User: The target is a transposase from Streptosporangiaceae, possibly just one domain of it. Where does my 74-residue minibinder sit on it?

Target sequence: MVTWHGPDGIQIDAITLDQRAVLKITQQINGRTYTLGYCRHPREVAVYVDLADLVEVIPFPQGHRLASRPS

Starting binder: SLNRYYVRRLIELIEALLDALEDGDEDAAEELMREIERLIDEYEARGPPDAEIDILKKIYGIFYEQAYLMRNAR

Predicted complex (target, then binder):
């Protein structure tokens, strides 16, 4: 699953809905999460947020670079 | 500017890819995937880093995996 954060509490999640990849757009306001919409086209996402402002959320997996602590 | 041309073209091609995937037109989807990848490679060889290009690459990767799964499901 791929996730992006934007300004003003905007979040975009790449999910599977009815066997189709879609982009779910939510906004967190005062601790509450509101679903703003579901998009497939990048042009539709641009209605909610400037694409250039999105920052990908990188998962926290175990790193492949274990040289500093091999055991 | 160079990035505006590539961003516009990538958006158009990704939309066409989505239409081909919805129609089950595997030949069209495959051709569109090749063109998208060619444009990305051209931009990365010539242009500066661009946040919009990076986002569009990631979105393309999501739909590429959908197309791959569709081929494997027959």
């Amino acid at each position: 699953m791929v996730t992006w954060h934007g300004p003003d509490g905007i979040q975009i999640d790449a999910i599977t809905l009815d066997q189709r990849a879609v982009l779910k757009i939510t906004q967190q306001i005062n601790g509450r999460t509101y679903t703003l919409g579901y998009c497939r086209h990048p042009r539709e996402v641009a209605v909610y947020v400037d694409l250039a402002d999105l920052v990908e959320v990188i998962p926290f997996p175990q790193g492949h670079r274990l040289a500093s602590r091999p055991s | 500017s160079l990035n505006r041309y590539y961003v516009r073209r990538l958006i158009e091609l990704i939309e066409a890819l989505l239409d081909a995937l919805e129609d089950g037109d595997e030949d069209a989807a495959e051709e569109l995937m090749r063109e998208i990848e060619r444009l990305i490679d051209e931009y990365e060889a010539r242009g500066p880093p661009d946040a919009e290009i990076d986002i569009l690459k990631k979105i393309y990767g999501i739909f590429y995996e959908q197309a791959y799964l569709m081929r494997n499901a027959r």

Reply: The site includes a largely nonpolar strand surface, with target V2, W4, A14 and A21, and nearby helix and loop residues such as P42, A52 and L54. The target also presents R20, R40, H41 and R43, and the acidic D50 and E56. The binder meets it with helices 1 and 3. All structures and outcomes here are model predictions, untested by experiment. Each variant is compared with the reference, the best design so far, which is initially your starting binder.

User: What does E22I do in binder helix 1?

Reply: It is predicted to bind worse. Binder E22 lies against target R20 and forms salt bridges with R20 and R40. With isoleucine, the binder has no reliable placement, so new contacts cannot be described. A nonpolar side chain cannot pair with those arginines, which probably accounts for the loss.

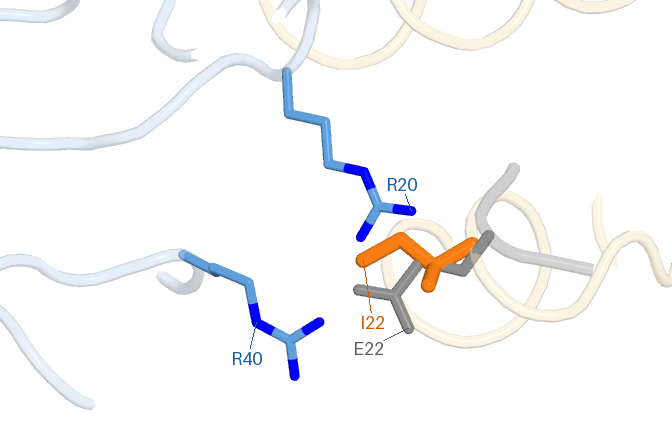
E22I beside target R20 and R40, with the old side chain in gray, the new one in orange and target residues in blue. Here and below, any dashes link polar atoms that lie close in one sampled model; the text follows the consensus of the predictions, so the two can differ.

User: And I11Q, on the same helix?

Reply: Predicted binding is worse. Binder I11 only grazes target P42 and R43, yet glutamine leaves the complex uncertain. Such light contact does not explain the result, though a polar amide may suit this spot less well than a hydrocarbon.

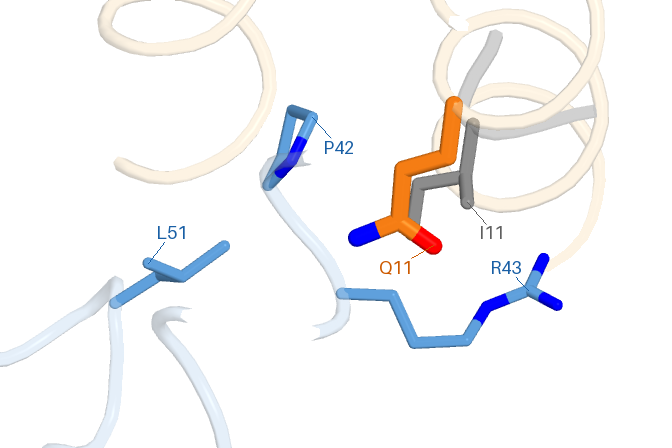
I11Q with target P42, R43 and L51.

User: What happens with E15D?

Reply: This variant is predicted to bind about as well, and the reference keeps E15. Aspartate is one carbon shorter but still negative, and from helix 1 it preserves both the packing against target H41 and R43 and the salt bridge to R43. Elsewhere, binder I11 gains contact with target R43, while binder A51 loses contact with target A52.

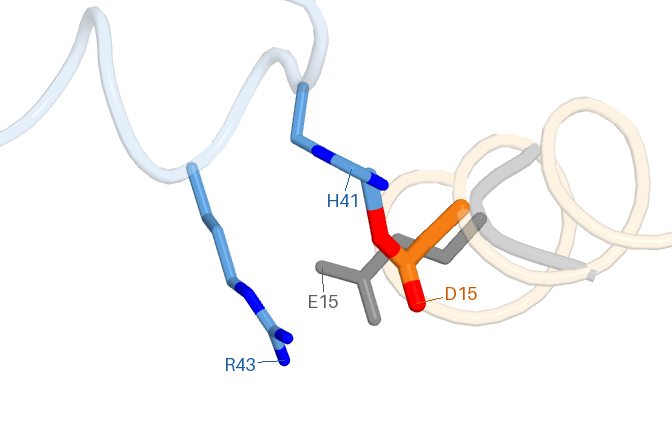
E15D with target H41 and R43.

User: How about leucine there, E15L?

Reply: Leucine is predicted to make binding worse. It offers nonpolar surface but cannot reproduce the glutamate's salt bridge to target R43, and no dependable arrangement emerges. Since aspartate is tolerated, charge seems to matter more here than exact length.

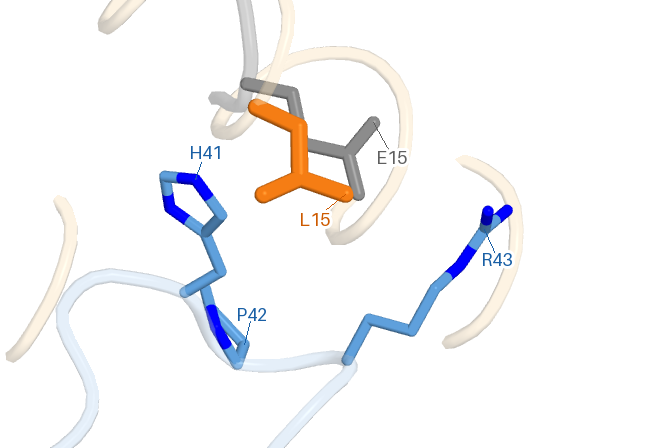
E15L with target H41, P42 and R43.

User: What about D27R, in binder helix 2?

Reply: Predicted binding is essentially unchanged, so the mutation is not adopted. Neither aspartate nor arginine makes lasting contact with the target, which is presumably why reversing the charge matters so little. The contact between binder A51 and target A52 drops out here too.

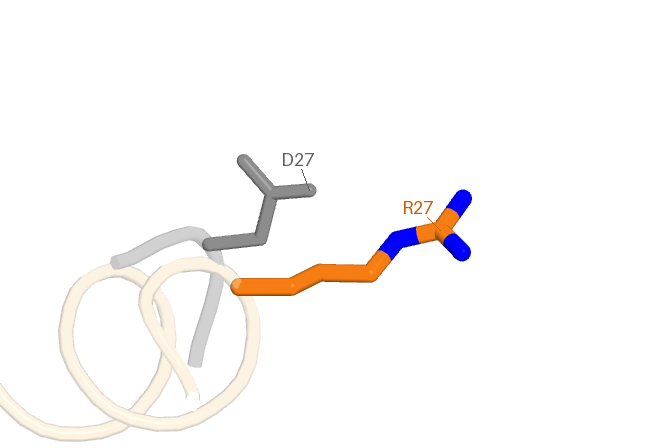
D27R, with no target residue near enough to be drawn.

User: How does I14M compare?

Reply: It comes out about level in predicted binding, and I14 stays. Both side chains reach from helix 1 to the ring of target P42, suggesting that either nonpolar shape can cover it. Binder I11 picks up target R43, while binder A51 and I62 lose their contacts with target A52 and A14, respectively.

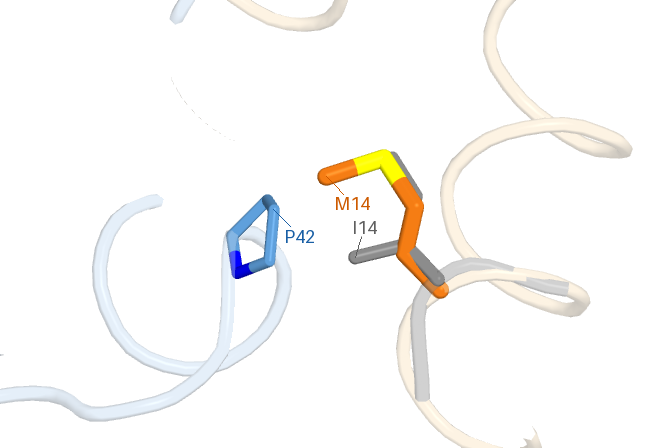
I14M with target P42.

User: What does E15R give?

Reply: A variant predicted to bind worse. The acid that pairs with target R43 becomes a positive side chain, and the binder's position is no longer well defined. Repulsion may contribute, but the simplest reading of all the mutations at position 15 is that it needs a negative charge.

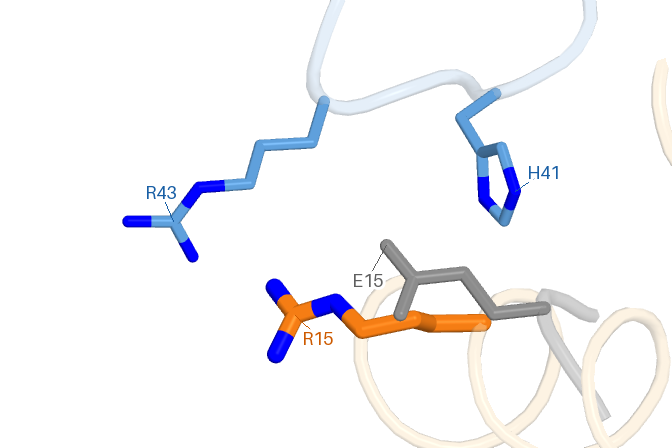
E15R with target H41 and R43.

User: In binder helix 3, what is the effect of K58T?

Reply: The prediction is for worse binding. Binder K58 lies along target V2, W4 and E56, and its charged tip forms a salt bridge with E56. The threonine variant has no trustworthy pose. Being short and neutral, threonine probably gives up both reach and charge pairing.

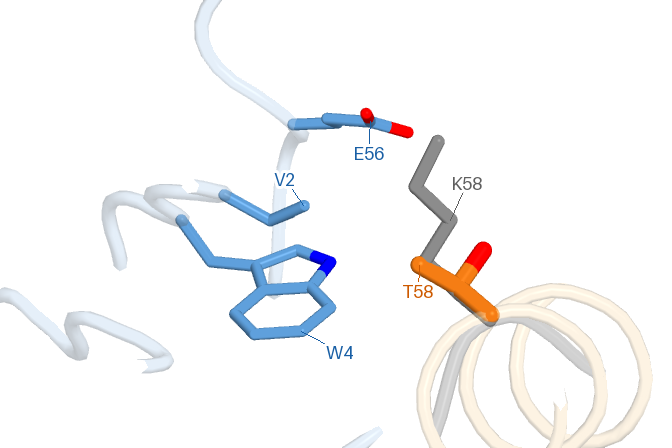
K58T with target V2, W4 and E56.

User: And histidine at that position, K58H?

Reply: That too is predicted to bind worse, with its contacts unresolved. Histidine is larger than threonine, but it is mostly uncharged at neutral pH and lacks lysine's flexible length. Both results suggest that spanning target V2 and W4 while pairing with E56 takes a long, positive side chain.

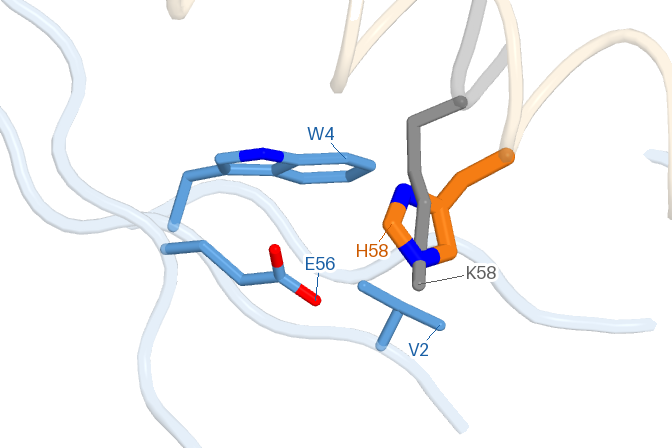
K58H with target V2, W4 and E56.

User: How does E22Y fare?

Reply: It is expected to bind worse than the reference. An aromatic ring can in principle stack against arginine, but no convincing complex appears here. Tyrosine apparently cannot make up for the glutamate's salt bridges to target R20 and R40.

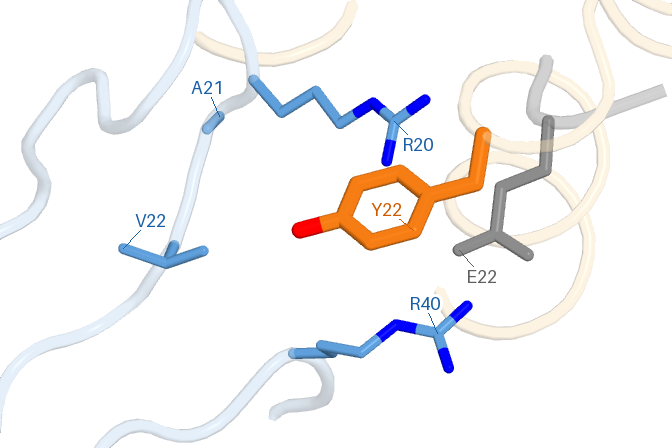
E22Y with target R20, A21, V22 and R40.

User: What about a small polar residue, E22S?

Reply: Serine also gives worse predicted binding, and the placement is uncertain. Its hydroxyl can form hydrogen bonds, but it has neither the charge nor the reach that glutamate offers target R20 and R40. Isoleucine, tyrosine and serine differ widely, so their shared lack of negative charge is the likely cause.

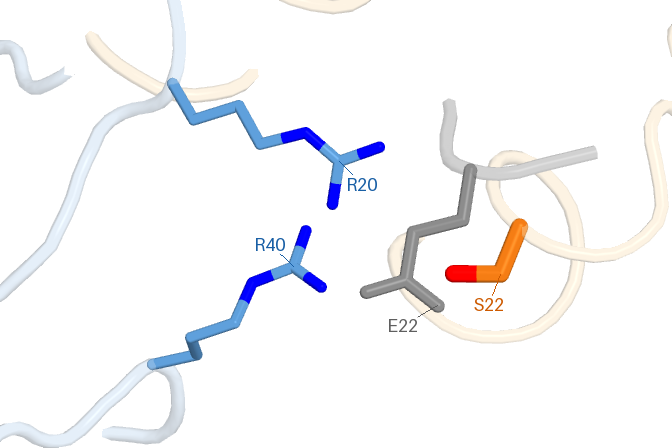
E22S with target R20 and R40.

User: What happens with I62K?

Reply: The binder is predicted to bind worse. Its I62, on helix 3, rests against target W4 and A14 on the strand surface. Lysine yields no settled pose, plausibly because it brings a charge onto a nonpolar patch, where shedding water is costly.

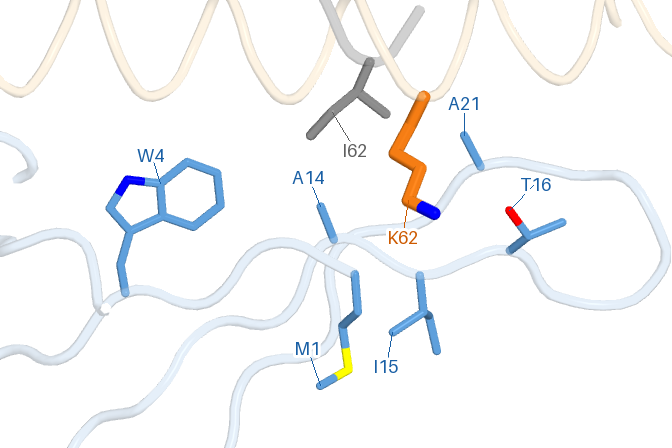
I62K with target M1, W4, A14, I15, T16 and A21.

User: And Q66Y, one turn further along?

Reply: Modelled binding is worse. Binder Q66 makes a hydrogen bond to the backbone of target A21, whereas the tyrosine variant cannot be placed with confidence. A backbone partner has little freedom to move, so the bulky ring may be unable to match the geometry of the amide.

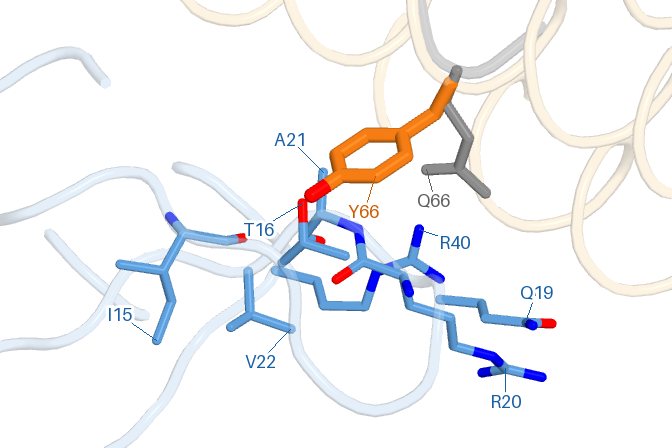
Q66Y, laid onto the earlier design's pose, with target I15, T16, Q19, R20, A21, V22 and R40.

User: What does E52M do?

Reply: It is predicted to bind worse, so the starting binder remains the reference. Binder E52, in helix 3, touches target A52 and sits near the like charge of target D50. Methionine would remove that apparent repulsion, yet the complex becomes poorly defined. The contacts do not explain this outcome.

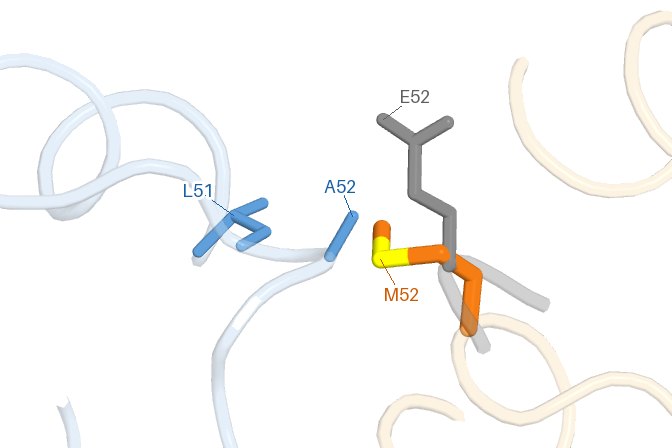
E52M with target L51 and A52.

User: How about L18V, in helix 1?

Reply: L18V is predicted to bind better and becomes the reference. Valine contacts target R40 and H41, just as leucine does, and the gains appear around it. Binder I11 now packs against target R43, binder D19 forms a hydrogen bond with target H41, and binder Q66 meets target R20. The shorter side chain may let neighbouring residues settle closer to the target.

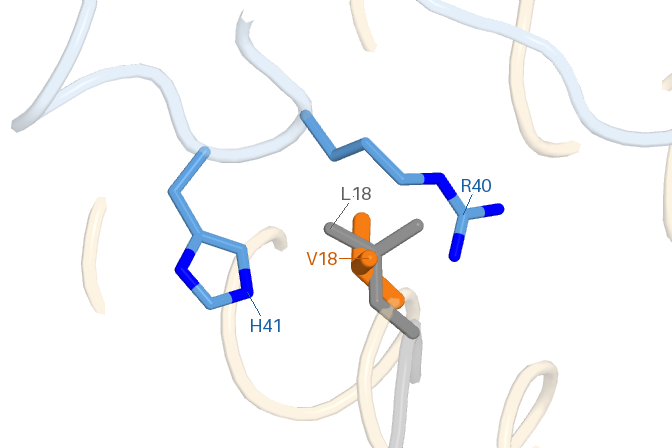
L18V with target R40 and H41.

User: With V18 in place, what does A51N do?

Reply: Predicted binding is better, and N51 joins V18 in the reference. Binder A51, in helix 3, only brushes target A52, while asparagine forms hydrogen bonds to the backbone of target A52 and L54. Binder I55 also gains contact with target L51. The amide probably anchors this part of the helix in a way that a methyl group cannot.

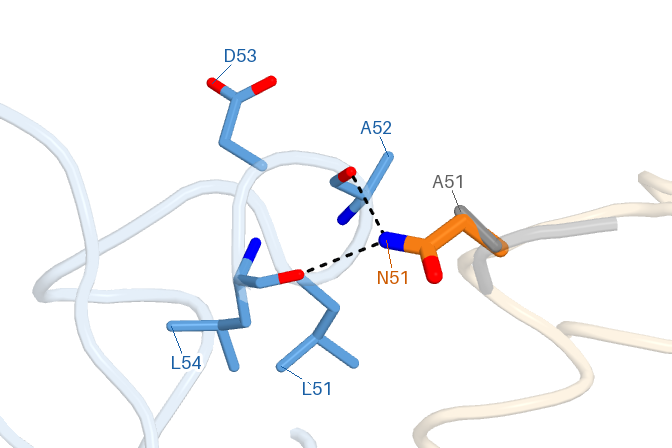
A51N with target L51, A52, D53 and L54.

User: What about adding D19G?

Reply: This variant is predicted to bind better, so the reference now carries G19 too. In helix 1, the aspartate's hydrogen bond to target H41 disappears, and glycine only skims target R40. Binder I59 regains contact with target P42 while binder I11 loses it, binder V18 parts from target H41, and binder E22 loses its salt bridge to target R20. These changes are mostly losses and do not readily explain the result, though removing the side chain might let the helices sit differently.

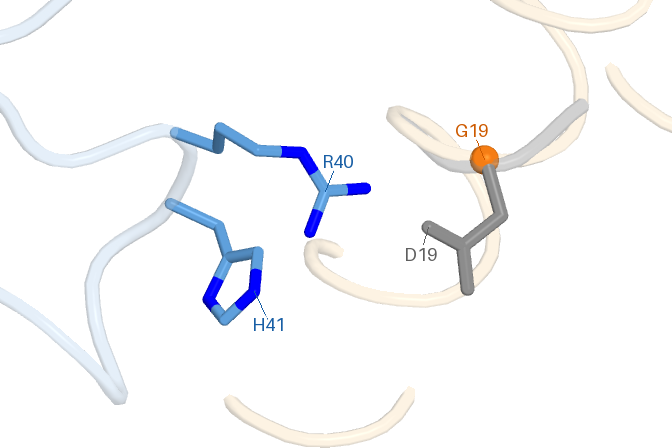
D19G with target R40 and H41.

User: And F63Y, in helix 3?

Reply: It is predicted to bind worse, so F63 stays. Both rings lie against target A21, and the tyrosine hydroxyl adds a hydrogen bond to the backbone of target R40. That bond may not repay the cost of taking the hydroxyl out of water, but the contacts alone do not show why.

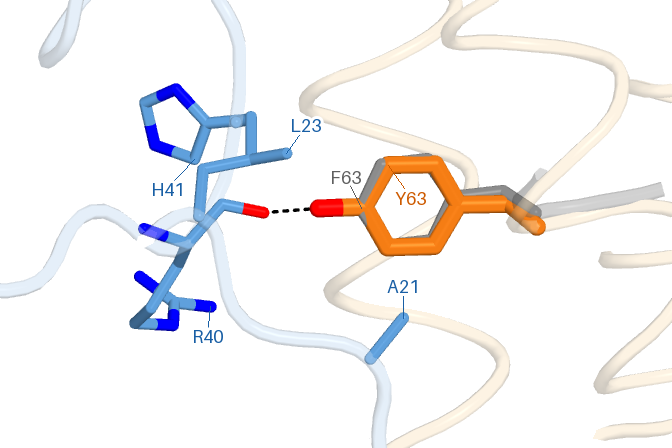
F63Y with target A21, L23, R40 and H41.

User: Which design is best overall?

Reply: The one carrying L18V, D19G and A51N. It is predicted to bind far better than the starting binder, and its interface is modelled with confidence.

Final sequence: SLNRYYVRRLIELIEALVGALEDGDEDAAEELMREIERLIDEYEARGPPDNEIDILKKIYGIFYEQAYLMRNAR

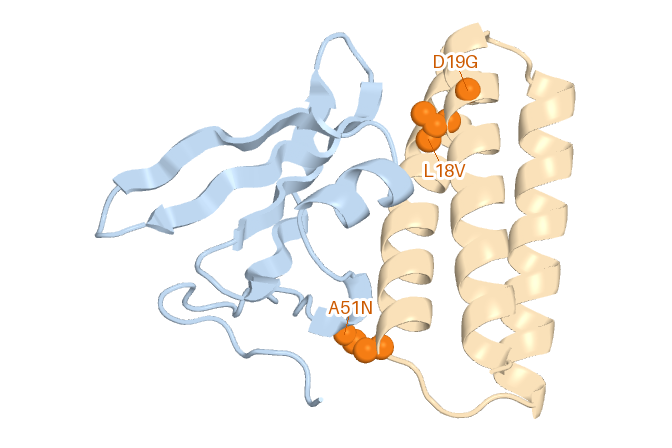
The whole final complex, with the target in pale blue, the binder in pale orange and side chains that differ from the start as orange spheres.

User: What does this target want from a binder?

Reply: On binder helix 1, the predictions favor acids facing the target's arginines: glutamate or aspartate at 15 for target R43, and glutamate at 22 for target R40 and R20. Position 14 accepts isoleucine or methionine against target P42. Near target R40, smaller residues are preferred, with valine at 18 and glycine at 19.

On binder helix 3, they favor amides that bond to the target backbone, N51 and Q66. Between these, nonpolar I55, L56, I59, I62 and F63 cover the surface around target W4, A21 and P42, although the roles of I55, L56 and I59 are inferred from contacts alone. Binder K58 supplies the length to cross target V2 and W4 and the charge to pair with target E56.

The predictions argue against removing the binder's acids at 15, 22 or 52, shortening K58, putting a charge at 62, or placing glutamine at 11 or tyrosine at 63 or 66. An added hydrogen bond is not enough by itself, as the side chain that makes it also has to suit its surroundings.